Mutating a helical minibinder against a FERM domain

A lysine stands out from the β-strands that form this site, a positive charge among mostly polar, aromatic and aliphatic neighbours. The target is a FERM domain-containing protein from Bilateria, and the binder is a 76-residue, three-helix miniprotein. None of these binders has been made or assayed, so every structure and binding effect here is a prediction.

Target sequence: MEQAKLRFLKIIYEWPTFGSTFFEVKQTTEPTYPDIILIGINKQGVNILHPQTKDVLATHEFSELSNWSSGNTYFHLTIGNIMRKTKLLCETSQGYKMDDLITSYTDYIRNSTMKEKEREKFIL

Starting binder: NSLSEEEREEELEIVLDIFDILSELRRSAVRRGASDSIIRLVDDSMNRAFAAYGDAEEVQRIAREVIREVRRRLRN

In silico complex, binder last:
Amino acid sequence: MEQAKLRFLKIIYEWPTFGSTFFEVKQTTEPTYPDIILIGINKQGVNILHPQTKDVLATHEFSELSNWSSGNTYFHLTIGNIMRKTKLLCETSQGYKMDDLITSYTDYIRNSTMKEKEREKFIL
Amino acid sequence: NSLSEEEREEELEIVLDIFDILSELRRSAVRRGASDSIIRLVDDSMNRAFAAYGDAEEVQRIAREVIREVRRRLRN
């Protein structure tokens, strides 16, 4: 039956970490997370995973990211709004890669949104 | 224990806010056409701030100094 293959593809497609690049980082700024976490970045957003169990601790769309920055030994990420913010200050040598990846996805989303707005104008 | 848990949490929040502030300073400087040397000054300061992030007073000192210096350079 093709139903089992379709269900498997649907599960993988809806899996929040599908197609992610993963970064193992150290952080002590969010006390509800372990000191070592995995940050998975894909076209849907940013996912925080437990490093051993791979359990998804949090999932964030790019629209929830209010700020980020990077340096030689760190990556900084602020998520949420004034009512609820999660701030991560992570030790990593891969901060520039994380920054570039997030920036690339956010730019891609903005460009796709502009194309949809242009289509709406054409239809009207 | 010289600092309460609440005081440590408050100091950490100050440090985290400073990284948001310095990130915005860098972005603003880029938009205003700041030179590479000004951008490098911000980047170097943020790297120093991360190295000192357990010391909120030092992070604040670094932030005040770089903000003052960037503002000075951009006014000229």

The lysine is the target's K87, and it forms salt bridges with E13, D17 and D20 on the binder's first helix. D20 also hydrogen-bonds to target N67, H76 and T78. Nearby, the binder's F19 and F50 both rest against target Y74 and L89, while its L12 and L16 reach the loop at target T29. Each mutant is built on and compared with the reference, the best design up to that point, which at first is the starting binder.

1. D17→W/E24→H is predicted to bind far worse. Binder D17 gives up its salt bridge to target K87 for an indole that only grazes the lysine, and the bridge from binder E13 disappears too. Position 24 merely brushes target N67 with either side chain, so the lost charge pairing is the likelier cause.

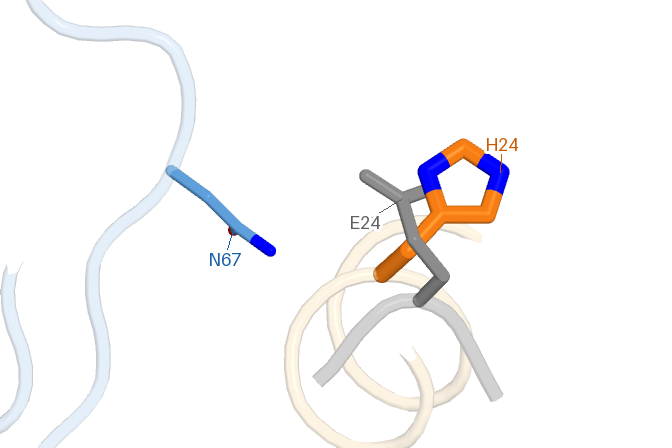
E24→H beside target N67, with the old side chain in gray, the new one in orange and target residues in blue. Throughout, dashed lines are the polar contacts of just the one model drawn; the text counts only contacts that most of the models share.

2. For D17→N/M46→K, predicted binding is much worse. The asparagine still hydrogen-bonds to target K87 but has no charge, and the E13 bridge goes again. Binder K46 stays against target Y74 and adds a bond to the backbone of target S70, while binder S23 switches from target S69 and H76 to N67 and the W68 backbone. A neutral amide may be a poor substitute at 17, though the new lysine could share the blame.

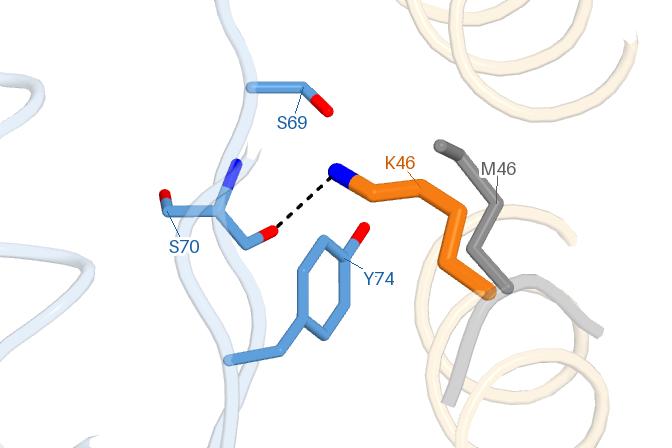
M46→K with target S69, S70 and Y74.

3. E13→F/S23→M is predicted to bind worse. The phenylalanine forfeits the salt bridge to target K87 and finds no lasting partner. The methionine trades the serine's hydrogen bonds to target S69 and H76 for packing against N67 and S69, and may be too bulky for that polar patch.

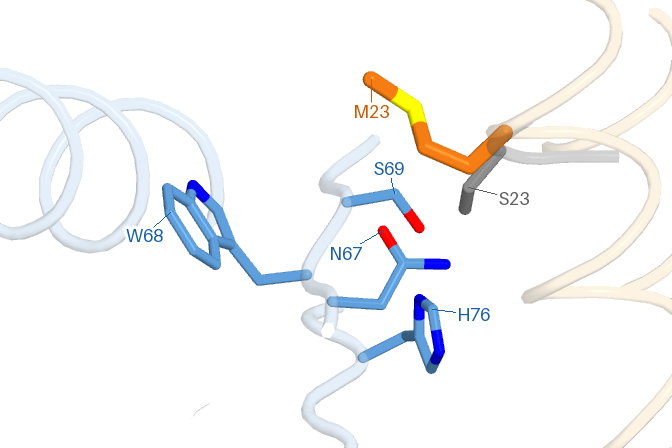
S23→M with target N67, W68, S69 and H76.

4. With D17→Y/F19→E, the mutant is predicted to bind far worse. It cannot be placed reliably on the target, so there are no new contacts to read. It removes both a salt bridge to target K87 and the ring lying against Y74, H76 and L89, and a carboxylate would plausibly be costly to bury where that ring sits.

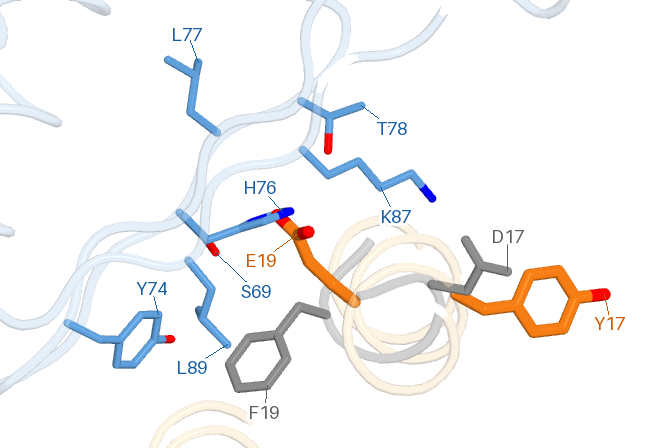
F19→E/D17→Y laid onto the reference pose, with target residues including Y74, H76, K87 and L89.

5. F19→T/S23→Q is also predicted to bind much worse, and its position on the target is again uncertain. Threonine is probably too small to cover the surface that binder F19 does, and glutamine may crowd the spot where the serine bonds to target S69 and H76. The two effects cannot be separated.

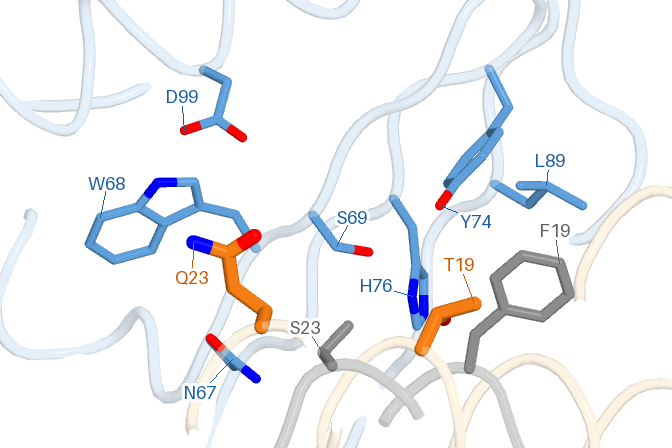
S23→Q/F19→T with target residues including N67, S69, Y74, H76 and L89.

6. L12→M/N47→E is predicted to bind better and becomes the reference. Methionine sits against target T29 just as leucine does. The visible change is at binder position 47, where asparagine engages only target N72. Glutamate keeps the bond to that backbone, adds bonds to the backbone and side chain of T73, and lies against G71, N72 and Y74. Its longer reach into this loop probably explains the gain, although neither mutation is tried alone.

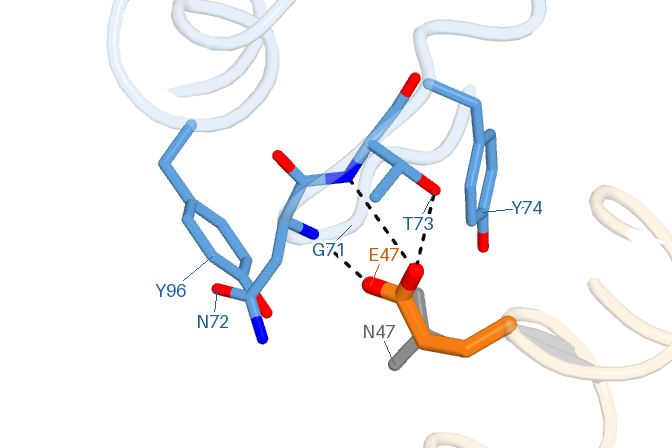
N47→E with target G71, N72, T73, Y74 and Y96.

7. Predicted binding is far worse for D20→N/M46→L. Binder N20 preserves the hydrogen bonds to target N67, H76 and T78 but loses the salt bridge to K87, while L46 still meets target Y74. Since the shape at 20 hardly changes, this points to the charge, with the caveat that the branched leucine may carry a cost of its own.

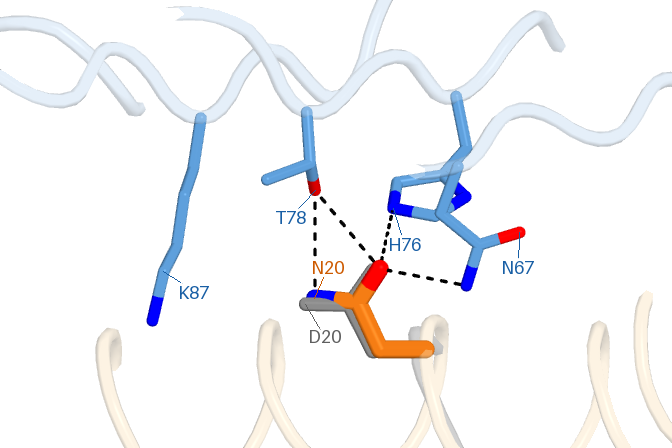
D20→N with target N67, H76, T78 and K87.

8. D20→E/E47→S is predicted to bind much worse. Glutamate at 20 keeps the charge and still bonds to target T78, yet it loses the bond to H76 and the bridge to K87, as if the extra methylene carries the carboxylate out of position. Meanwhile, serine at 47 lets go of the target's G71–T73 loop and only skims Y74, so both helices lose contacts.

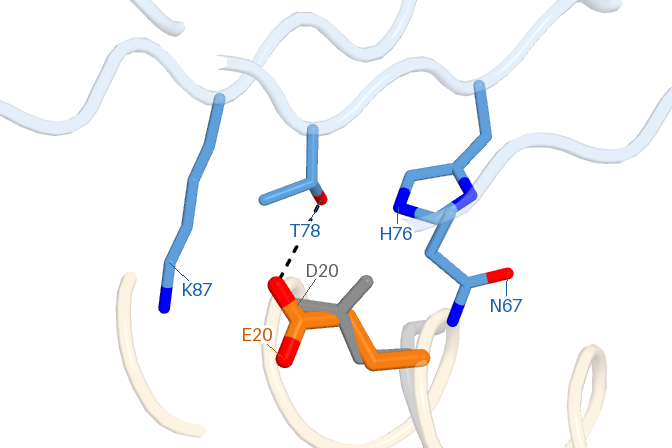
D20→E with target N67, H76, T78 and K87.

9. The mutant S23→A/E24→D is predicted to bind better, and both mutations join M12 and E47 in the reference. Alanine gives up the hydrogen bonds to target S69 and H76 and sits only lightly against the strands, so those bonds appear dispensable. Aspartate at 24 bonds to target N67, whereas the reference's glutamate has no persistent contact. The gain could come from that bond, from alanine's small size and preference for helices, or from both.

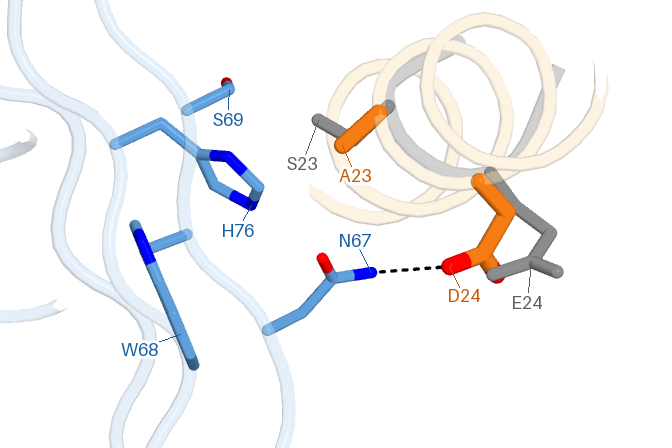
S23→A/E24→D with target N67, W68, S69 and H76.

10. E13→A/V70→A is predicted to bind about as well as the reference, which stays in place. Binder position 70, on the third helix, makes no lasting contact with the target either way. Alanine at 13 removes a salt bridge to target K87 at no apparent cost. This suggests that the bridge is expendable and that its loss is not the main trouble in mutants 1 to 3.

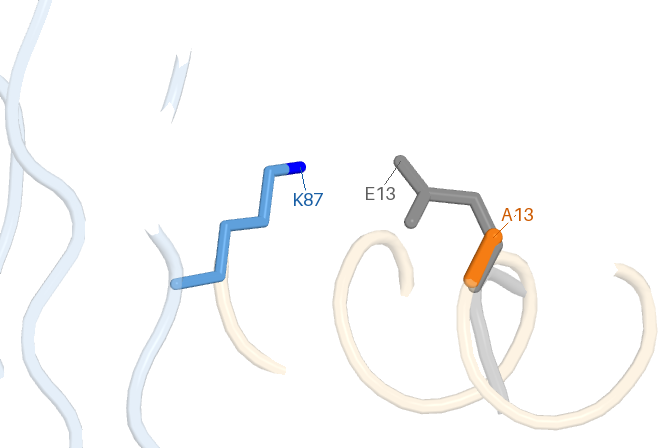
E13→A beside target K87.

11. E65→D/N76→Q leaves predicted binding essentially unchanged and is not kept. Both are conservative swaps, one on the binder's third helix and one at its C-terminus, and neither position engages the target before or after.

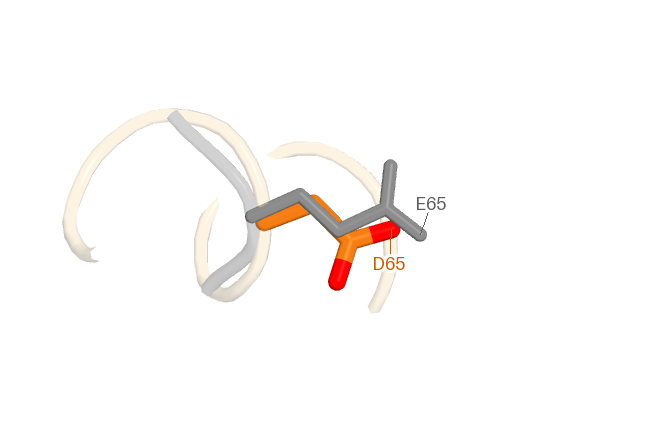
E65→D, with no target residue near enough to be drawn.

12. R27→T/F50→W is predicted to bind worse. In the reference, binder R27 hydrogen-bonds to target N67 and the W68 backbone, and the short threonine reaches neither. Tryptophan keeps most of the packing of F50 and bonds to target T73, but loses C90. Binder M46 also leaves target Y74, and binder E47 loses its bond to the T73 side chain, so the larger ring may be displacing its neighbours.

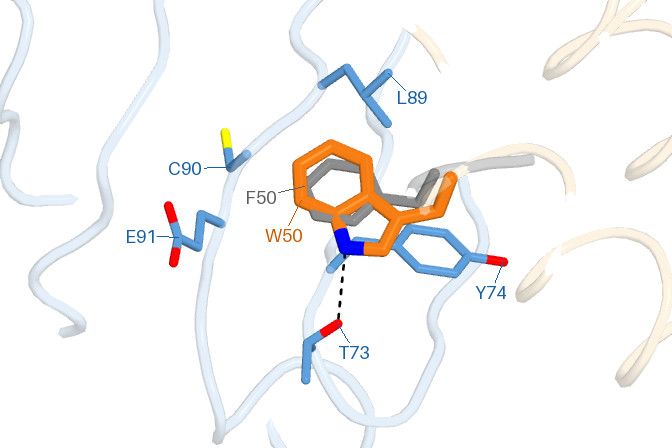
F50→W with target T73, Y74, L89, C90 and E91.

13. With D20→E/M46→L, predicted binding is far worse. Binder L46 remains against target Y74, while E20 lies against N67 and T78 without the aspartate's side-chain bonds to H76 and T78 or its bridge to K87. Binder E47 is left unmutated this time, which strengthens the case that length matters at 20, although the leucine is still a confounder.

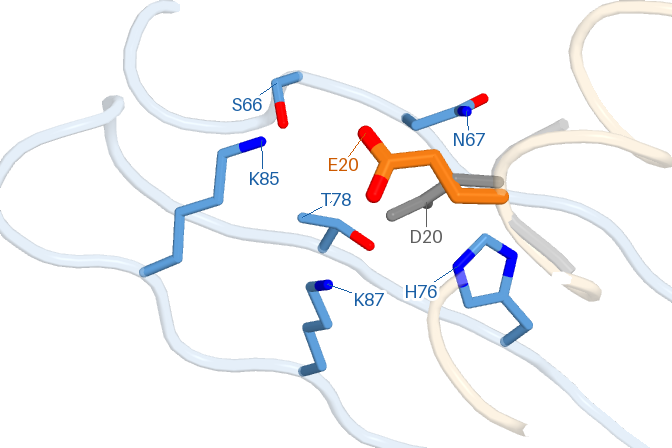
D20→E with target residues including N67, H76, T78 and K87.

14. D20→Y/D24→L is predicted to bind much worse. The tyrosine lies against target S66, N67 and T78 and bonds to R119, abandoning H76 and K87. Leucine at 24 exchanges the bond to N67 for contact with R119. Binder L25 now meets target I123, and binder R27 leaves the W68 backbone and pairs with target E120. These new contacts near the target's C-terminus apparently do not make up for the lost aspartate network.

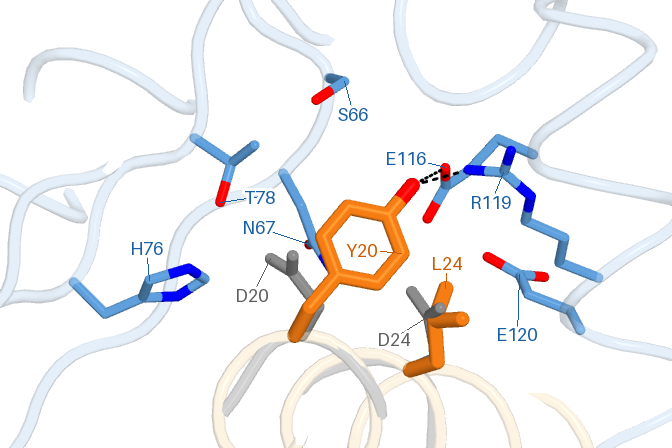
D20→Y/D24→L, with the reference binder laid onto the new pose and target residues including N67, H76, T78, R119 and E120.

15. S4→T/V70→A is predicted to bind about the same, and the reference stands. Position 4 lies in the binder's N-terminal loop and, like its position 70, has no sustained contact with the target, so the interface has little reason to respond.

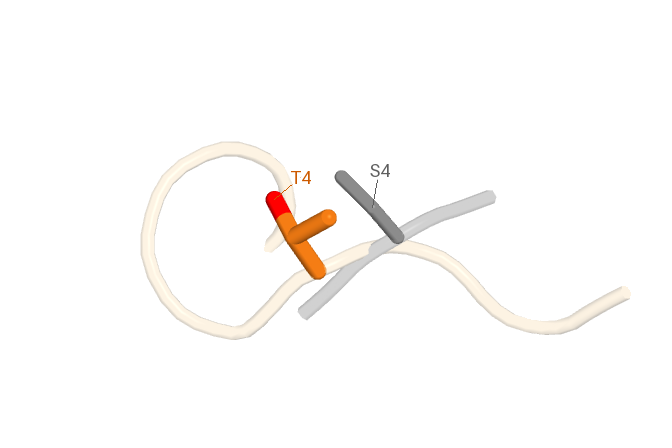
S4→T, with no target residue in range.

16. For M12→H/F19→H, the prediction is worse binding. Histidine at 12 loses the packing against target T29 and only grazes T28, while binder Y53 picks up T29 and binder L16 picks up L89. Histidine at 19 retains target Y74, H76 and L89, but its smaller, more polar ring probably suits that surface less well. Keeping a ring may be why the loss is milder than with glutamate or threonine, though the accompanying mutations differ.

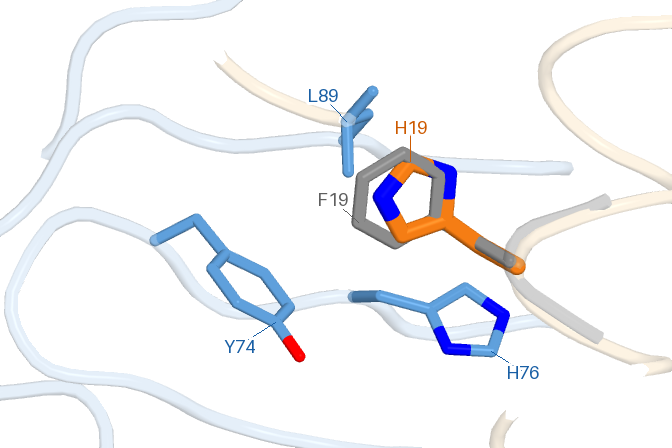
F19→H with target Y74, H76 and L89.

17. E5→P/L25→F makes no real difference to predicted binding and is not carried forward. Both positions are on the binder's first helix, but neither holds a contact with the target in either form. The proline is probably tolerated because it falls at the start of the helix, where its missing amide hydrogen matters little.

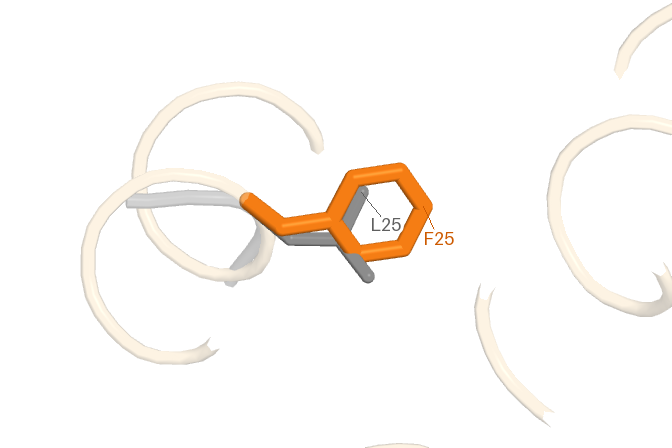
L25→F, with no target residue close enough to show.

18. R27→M/E47→Y is predicted to bind far worse. Methionine lacks the guanidinium group that bonds to target N67 and the W68 backbone, and it makes no lasting contact. Tyrosine rests against target T73 but gives up the glutamate's hydrogen bonds and its packing with G71, N72 and Y74. Each mutation removes polar contacts, and their shares of the loss are unknown.

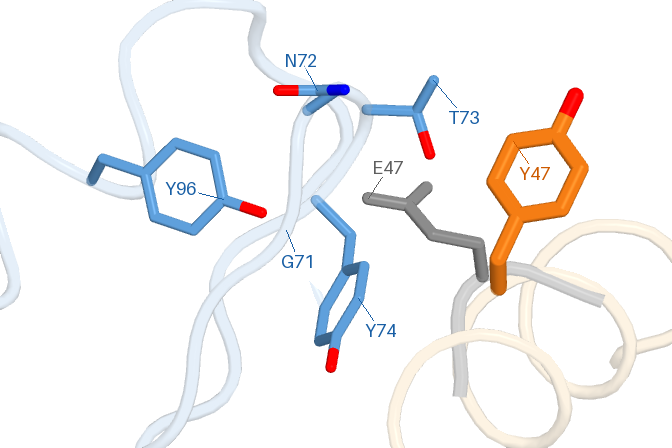
E47→Y with target G71, N72, T73, Y74 and Y96.

The best design overall is mutant 9, which carries L12→M/S23→A/E24→D/N47→E relative to the start. It is predicted to bind better than the starting binder, and its interface is modelled with confidence.

Final binder: NSLSEEEREEEMEIVLDIFDILADLRRSAVRRGASDSIIRLVDDSMERAFAAYGDAEEVQRIAREVIREVRRRLRN

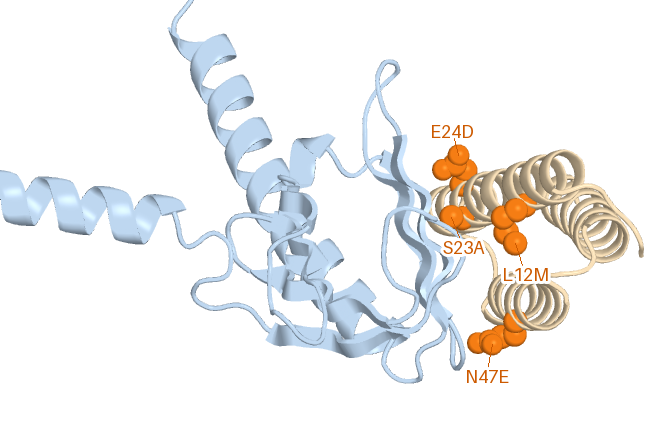
The final complex, with the target in pale blue, the binder in pale orange and the side chains that differ from the start as orange spheres.

Because the mutations come in pairs, what this target wants at any one position is an inference. The predictions most consistently favor aspartates at binder positions 17 and 20. Both pair with target K87, and D20 also has the right length to bond to H76 and T78. Every mutant that replaces either is predicted to bind far worse, even with asparagine or, at 20, glutamate. Binder E13 seems optional.

Beside this charged cluster, the predictions favor phenylalanines at binder 19 and 50 over target Y74 and L89, methionine at 46 against Y74, and an aliphatic side chain at 12 against T29. The binder's L16 and Y53 also make contacts but are never varied. At the edges, the preferred residues are glutamate at 47 for the target's G71–Y74 stretch, a small side chain at 23, aspartate at 24 for N67, and arginine at 27 for N67 and the W68 backbone.

The predictions argue against polar residues at 19, long ones at 23, a larger ring at 50, and the loss of hydrogen bonding at 27 or 47. The swaps tried away from the interface offer no predicted gain.